# Designing a minibinder for an actinomycete polyketide cyclase

Our target is a polyketide cyclase from Actinomycetes.

Target sequence: MIEVQREVITSADPRSAFDYLADFTTTEQWDAGSIRTVRIRGNGDIGTHYANSAKFAGRTRDVDYEVIALTPGSSIELRGSTSALMAHDIITVEPHPSGSAVTYRVEFTFRGWLRYAEPILRRTMSNRADHSAAGLRRELARLQA

Starting binder: DAEEAFQLYYDLLRDFEAQTPPGPFGPAVRRQYDNLIRQLRRFLDRGSADDREVDRFLRDFSRFIRDFFRNQQ

Predicted starting complex, target first:
Amino acid sequence: MIEVQREVITSADPRSAFDYLADFTTTEQWDAGSIRTVRIRGNGDIGTHYANSAKFAGRTRDVDYEVIALTPGSSIELRGSTSALMAHDIITVEPHPSGSAVTYRVEFTFRGWLRYAEPILRRTMSNRADHSAAGLRRELARLQA
Amino acid sequence: DAEEAFQLYYDLLRDFEAQTPPGPFGPAVRRQYDNLIRQLRRFLDRGSADDREVDRFLRDFSRFIRDFFRNQQ
């Protein structure tokens, strides 16, 4: 299993930050490599599905994400899967003296012999996480404008 | 599914090489990389690999990883 996590401190208030991020279609704006994210089923509650198209390792890949946990105002978790891997995305928003502390965490689980690619994949995922944190920081700052 | 795994390995290796400075890719490590790419191209062209071919690829891949990261020190 590969884990990456980044924290972003923003002046946006927790409610505004959470409402923005709980709409997973916003990954088009802040998540590195994401090209398009559309809600295909549900209203944002547990069981909602999004179709995501994202560039990863030089190739566009499609992933179906399902909302699997939701604590309104605080956290949302999604599971993305293909035949070869599962992604678990965890977004949390906490109050902070400067506004909000937003944590973006992704856990990848690989099946079969793909797990041997972990050393290279960890590097790719770390680089993406840095770019996604920069995107998060940028887009959350716009909520105050 | 096996073809998806071959494609992912191929894409990851190509991206890794493209993002790596030239220094760590000396002649020996370059030959290991080229060998891995050659095996994956063959697997993707056929859409398959048998267990012995996968085992060989994984051994060659592991050796490449060890040699590459040893050269980073």
């Amino acid at each position: 299993m590969i884990e990456v996590q980044r924290e972003v401190i923003t002046s946006a208030d927790p409610r505004s930050a959470f409402d923005y991020l709980a709409d997973f279609t916003t990954t088009e704006q802040w998540d590195a490599g994401s090209i398009r994210t559309v809600r295909i089923r549900g209203n944002g509650d547990i069981g909602t599905h999004y179709a995501n198209s994202a560039k990863f390792a030089g190739r566009t890949r499609d992933v179906d994400y399902e909302v699997i946990a939701l604590t309104p105002g605080s956290s949302i978790e999604l599971r993305g899967s293909t035949s070869a891997l599962m992604a678990h995305d965890i977004i949390t928003v906490e109050p902070h003296p400067s506004g909000s502390a937003v944590t973006y965490r992704v856990e990848f689980t690989f099946r079969g012999w793909l797990r041997y690619a972990e050393p290279i994949l960890r590097r790719t995922m770390s680089n993406r996480a840095d770019h996604s944190a920069a995107g998060l920081r940028r887009e959350l700052a716009r909520l105050q404008a | 599914d096996a073809e998806e795994a071959f494609q992912l390995y191929y894409d990851l290796l190509r991206d890794f090489e493209a993002q790596t400075p030239p220094g760590p890719f000396g002649p020996a490590v370059r030959r290991q990389y080229d060998n891995l790419i050659r095996q994956l191209r063959r697997f993707l062209d056929r859409g398959s690999a048998d267990d012995r071919e996968v085992d060989r690829f994984l051994r060659d891949f592991s050796r490449f990883i060890r040699d590459f990261f040893r050269n980073q020190q």

Every structure and binding effect here is computed rather than measured, and may be mistaken.

## The W113 patch and the helix beyond it

We begin with A2->L/V54->I. Bearing these replacements, the binder is predicted to hold the target about as strongly as before. L2, at the start of the binder's first helix, reaches target W113, while position 54, in its third helix, loses touch with that same ring. The changes may cancel, and we keep the starting design.

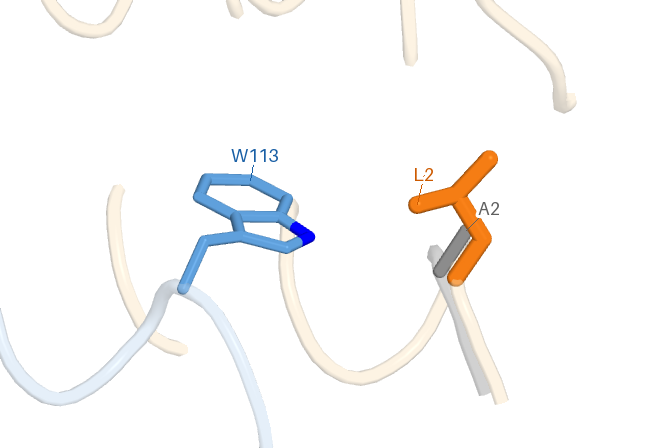
A2->L beside target W113, with the old side chain gray, the new one orange and target residues blue. Dashes in these pictures mark polar contacts in a single prediction; a bond that most other predictions lack is treated as absent in the text.

Next comes I65->Q, in the third helix. This mutant's engagement with the target likely intensifies. Isoleucine simply rests on target P119; glutamine packs against both P119 and I120 and hydrogen-bonds to the backbone of Y116 and I120. Binder L12, F64 and F69 gain contacts on this stretch, though E4, A5 and L8 lose some elsewhere. An amide seems well suited to backbone exposed near a proline, and this becomes the best design so far.

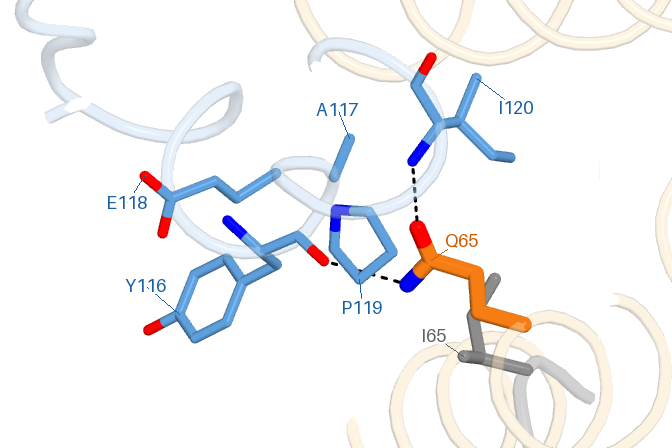
I65->Q with target residues Y116 through I120.

At the same position, we try Q65->Y. The prediction is a large loss of affinity. Tyrosine still lies against target P119 and I120, but both backbone hydrogen bonds vanish, as does the packing that binder L12, F64 and F69 had gained. Nonpolar contact alone apparently cannot stand in for the amide, so Q65 stays.

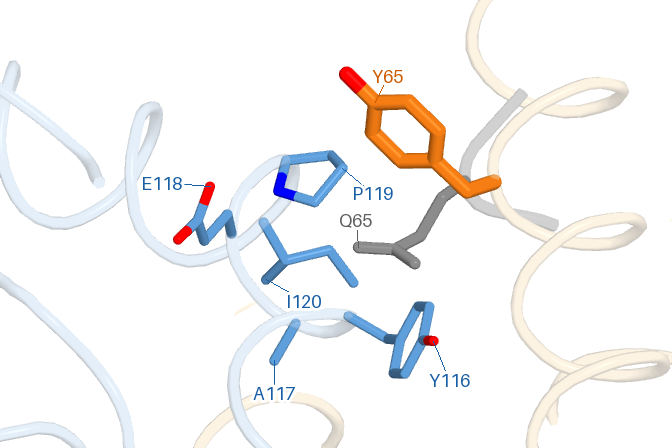
Q65->Y with target residues Y116 through I120.

## Around the target's arginines

Now take A5->K/D11->Y/F69->K. With these, the modelled binder holds the target far less strongly. K5 touches target W113 just as alanine did. Y11, in the first helix, lies against target A57 and G58 but forfeits aspartate's salt bridge to R59. Near the binder's end, K69 gives up phenylalanine's packing on target P119, I120 and R123. Either loss could matter, and we keep none of the three.

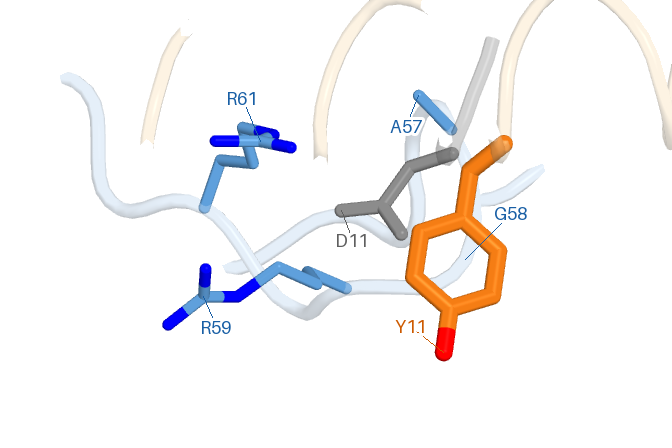
D11->Y with target A57, G58, R59 and R61.

With L58->E/F69->W, engagement likely fades sharply. E58, in the third helix, still meets target Y116, but puts a charge where leucine offered a nonpolar surface. W69 only grazes target P119 and R123, and binder Q65 loses its hydrogen bond to target I120. The larger ring may fit poorly, though we cannot separate its effect from the glutamate's. Both are dropped.

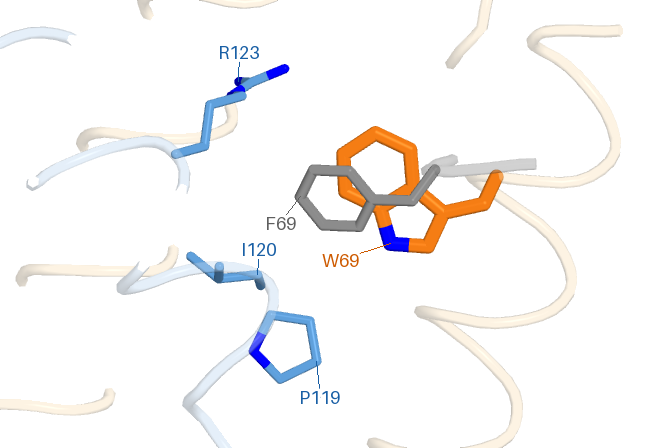
F69->W with target P119, I120 and R123.

## The aromatic pair W113 and Y116

Our next mutant is A5->Q/T20->Q/L58->F, and the computed effect is a gain in affinity. Where leucine touches only target Y116, F58 spans both Y116 and W113. Q5 keeps alanine's contact with W113, and Q20, in a binder loop, just brushes target R123, where threonine had no steady partner. A ring bridging two aromatics is an appealing explanation, but the replacements arrive together, and all three enter the best design so far.

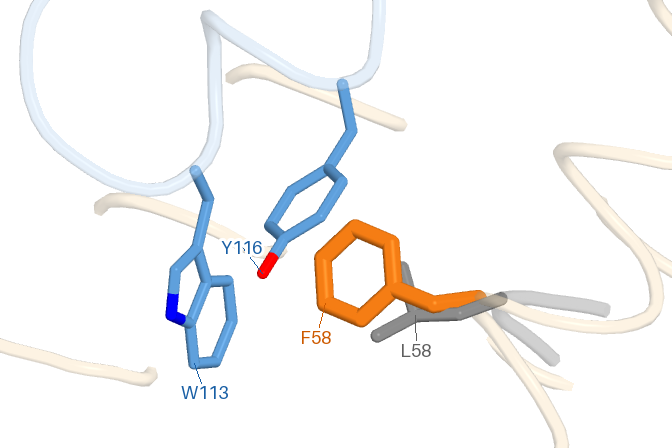
L58->F with target W113 and Y116.

Bearing A2->V, the binder is expected to bind with essentially unchanged strength. Alanine and valine both merely skim target W113, so the added bulk seems to find little to do. We keep alanine.

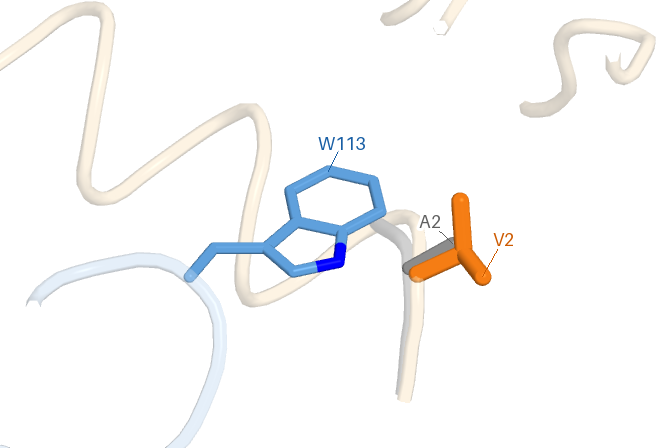
A2->V beside target W113.

## Across both faces of the site

Consider D11->I, whose engagement with the target likely falls steeply. Aspartate forms salt bridges with target R59 and R61, on a strand. Isoleucine packs against F56 and R59 but cannot pair with either charge, and binder L12 slips off target A57. Because this replacement comes alone, it is good evidence that the negative charge matters, and D11 stays.

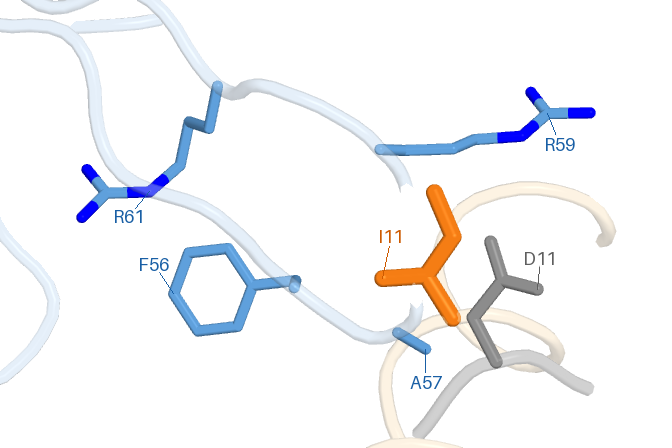
D11->I with target F56, A57, R59 and R61.

For F6->E/L8->F/Q65->M, the forecast is much weaker binding. Beforehand, binder F6 rests on target W113, L8 sits against F56 and L114, and Q65 makes its backbone hydrogen bonds. The mutant cannot be placed reliably on the target, so we have no new contacts to read. Methionine lacks the amide and glutamate brings charge to a nonpolar patch, but those are only possible causes. We set it aside.

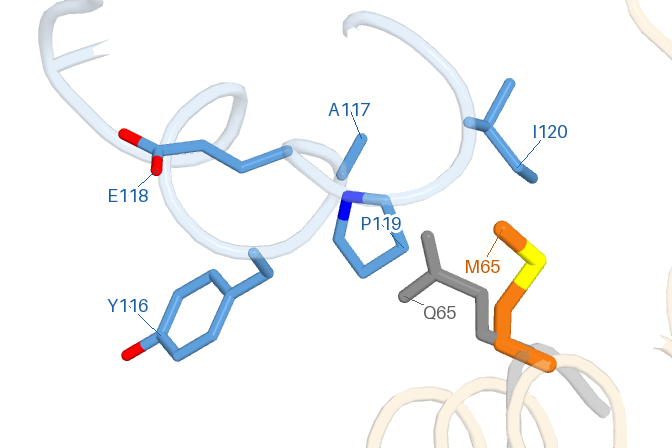
Q65->M, laid onto the earlier design's pose, with target Y116 through I120.

Now we add a single hydroxyl, with F69->Y. The binder is predicted to bind less strongly. Tyrosine keeps its contact with target P119 and gains a hydrogen bond to its backbone, yet loses phenylalanine's packing on I120 and R123. Binder F64 also leaves target I120. The new bond apparently does not repay the lost packing, so we retain F69.

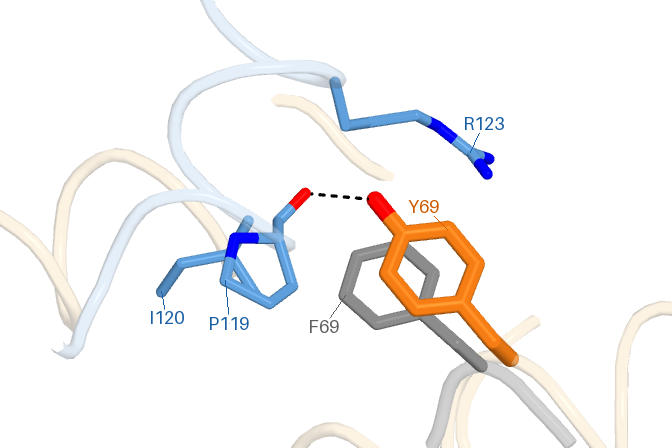
F69->Y with target P119, I120 and R123.

In the first helix, we turn to Q7->L/L12->M/F16->Y. This mutant's hold on the target likely weakens. L7 leans on target R59, which glutamine hardly reached. M12 keeps leucine's contacts with target I120 and L121 while trading A57 for A117, and Y16 meets I120 and R123 just as phenylalanine does. These contacts do not explain the decline, and the mutant is left behind.

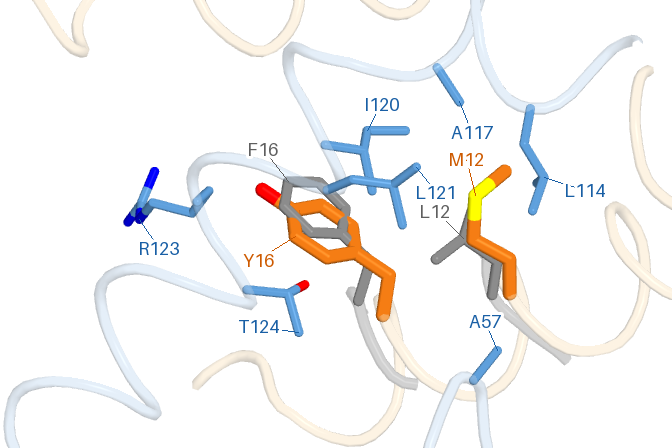
L12->M and F16->Y near target A57, A117, I120, L121 and R123.

Then two aromatics shrink, in Y9->L/F61->L, and the predicted affinity rises. L9, in the first helix, still packs on target W113 and L114, although it loses tyrosine's contact with A117 and its hydrogen bond to the W113 backbone. In the third helix, position 61 moves from target A117 and I120 to Y116, and binder Q65 now reaches target A117. Perhaps smaller side chains let the helices settle together more comfortably. The pair joins the best design so far, with neither earning the credit alone.

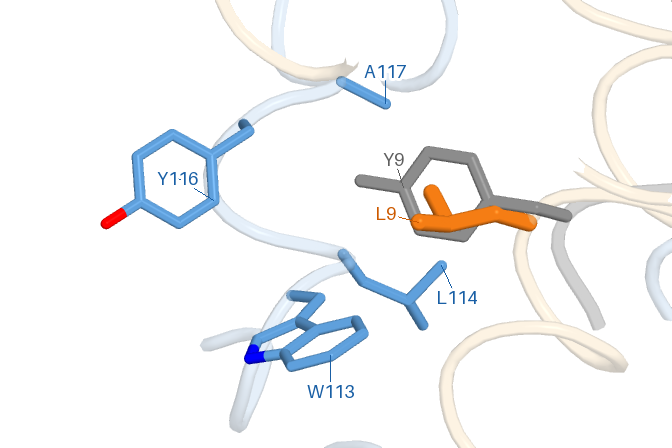
Y9->L with target W113, L114, Y116 and A117.

Bearing A2->V/L12->A/F58->I, the modelled binder holds the target less strongly. V2 has no steady partner, and I58 still touches target W113 and Y116. Position 12 changes most: leucine reaches target A57, I120 and L121, whereas alanine meets only F56. Since A2->V made little difference earlier, the smaller side chain at 12 or the missing ring at 58 is the likelier cause. Nothing is carried forward.

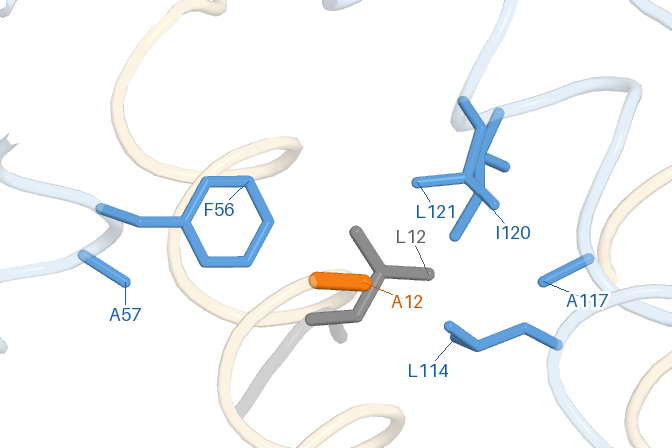
L12->A near target F56, A57, I120 and L121.

## Along the target helix from R123 to W113

Next is Q65->W/F68->W/F69->M, and engagement likely drops a long way. W65 packs on target P119, I120 and R123 but makes neither of glutamine's backbone hydrogen bonds. W68 leans more fully on R123 than phenylalanine did, while M69 loses all of F69's steady contacts. Binder L12 and F64 also come off target I120. Added bulk seems a poor exchange for the amide and the ring, and we keep the previous residues.

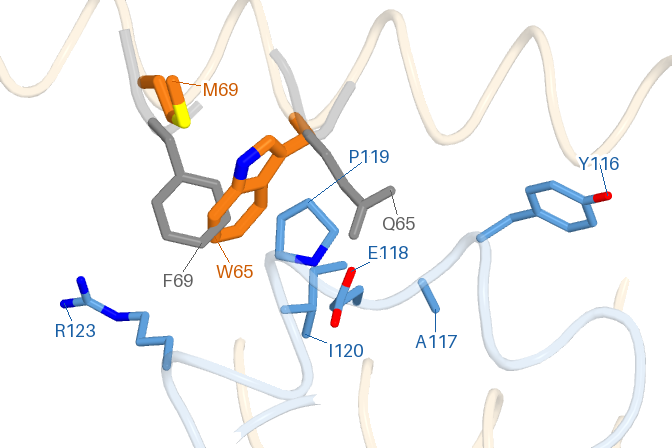
Q65->W and F69->M with target Y116 through I120 and R123.

For F58->R/Q65->Y, we compute a large reduction in affinity. R58 keeps target Y116 but lets go of W113. Y65 does hydrogen-bond to the backbone of target Y116, yet loses both the bond and the packing with I120. Several first-helix contacts rearrange too. The result agrees with Q65->Y on its own, although the arginine may add to the cost. Neither is kept.

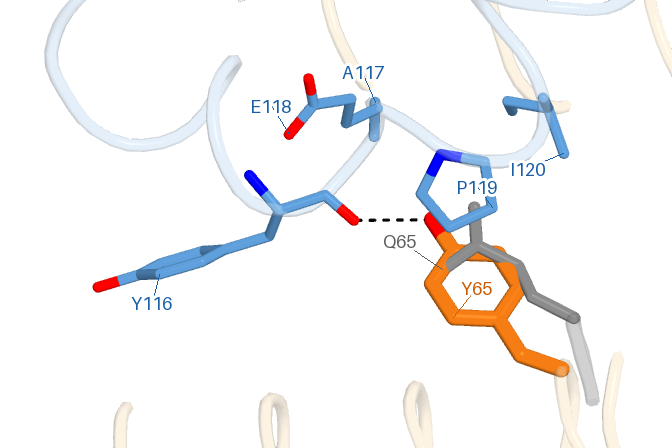
Q65->Y with target Y116 through I120.

With A2->L/Q5->V/F58->L, the binder is expected to bind less strongly. L2 gains packing on target W113, and L58 touches W113 and Y116, as phenylalanine did. V5 also stays against W113, but cannot make the hydrogen bond to its backbone that Q5 has in the best design so far. That lost bond, or the smaller surface at 58, may explain the decline. We retain the earlier residues.

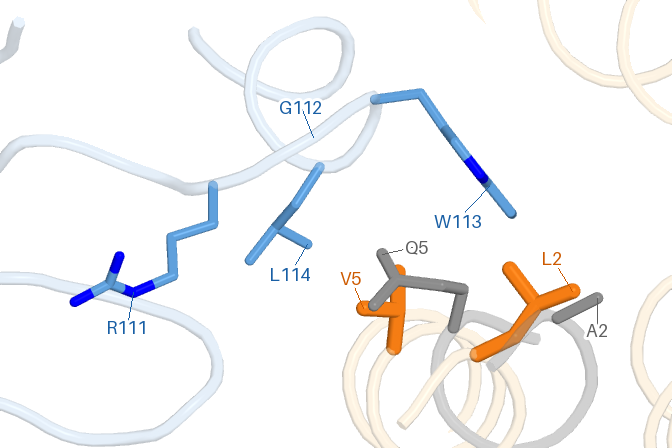
Q5->V and A2->L with target R111, G112, W113 and L114.

Near the start of the first helix, we try E4->D. Engagement likely remains steady. Neither acid has a lasting contact with the target, and elsewhere binder D11 picks up target A57 while L9 loses target L114. Shortening an unengaged side chain seems to matter little, so E4 stays.

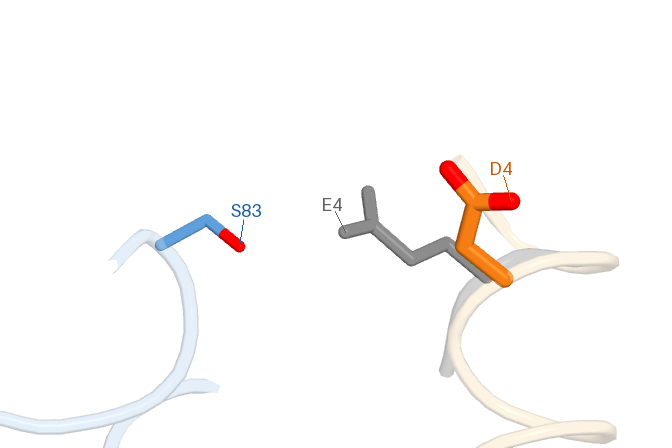
E4->D near target S83.

## What this target wants

The best design overall carries A5->Q/Y9->L/T20->Q/L58->F/F61->L/I65->Q. It is predicted to bind far better than the starting design, with a confidently modelled interface.

Final binder: DAEEQFQLLYDLLRDFEAQQPPGPFGPAVRRQYDNLIRQLRRFLDRGSADDREVDRFFRDLSRFQRDFFRNQQ

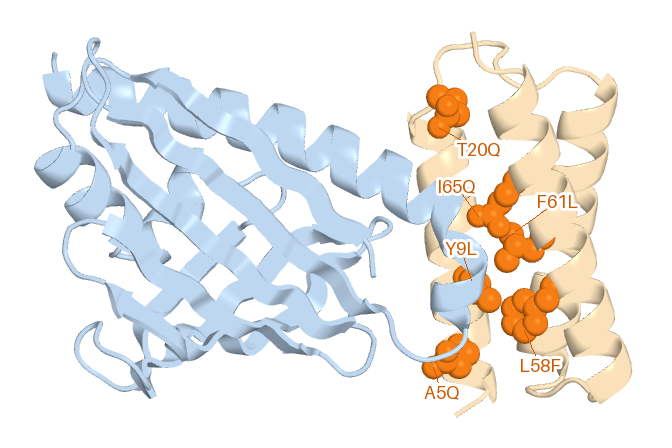
The final complex, with the target pale blue, the binder pale orange and side chains that differ from the start as orange spheres.

The predictions favor nonpolar packing along the target helix from W113 to R123. Binder F6, L9, V54 and F58 gather around target W113, with F58 and L61 covering Y116. Binder L12, F16, F64 and F69 surround target I120. Plain phenylalanine is preferred at 69, while the support for F58, L12 and the leucines at 9 and 61 comes from combined replacements.

They also favor a few well-placed polar groups. The clearest are glutamine at binder position 65, bonding to the backbone of target Y116 and I120, and aspartate at 11, pairing with target R59 and R61. Binder Q5, bonding to the backbone of target W113, may help as well. Binder positions 2 and 4 tolerate small changes.

The models argue against removing the charge at 11, putting an aromatic at 65, or trading the packing at 69 for a hydrogen bond. Less directly, they discourage a charge at 58 and a very small residue at 12. On this surface, fit appears to count for more than side-chain size.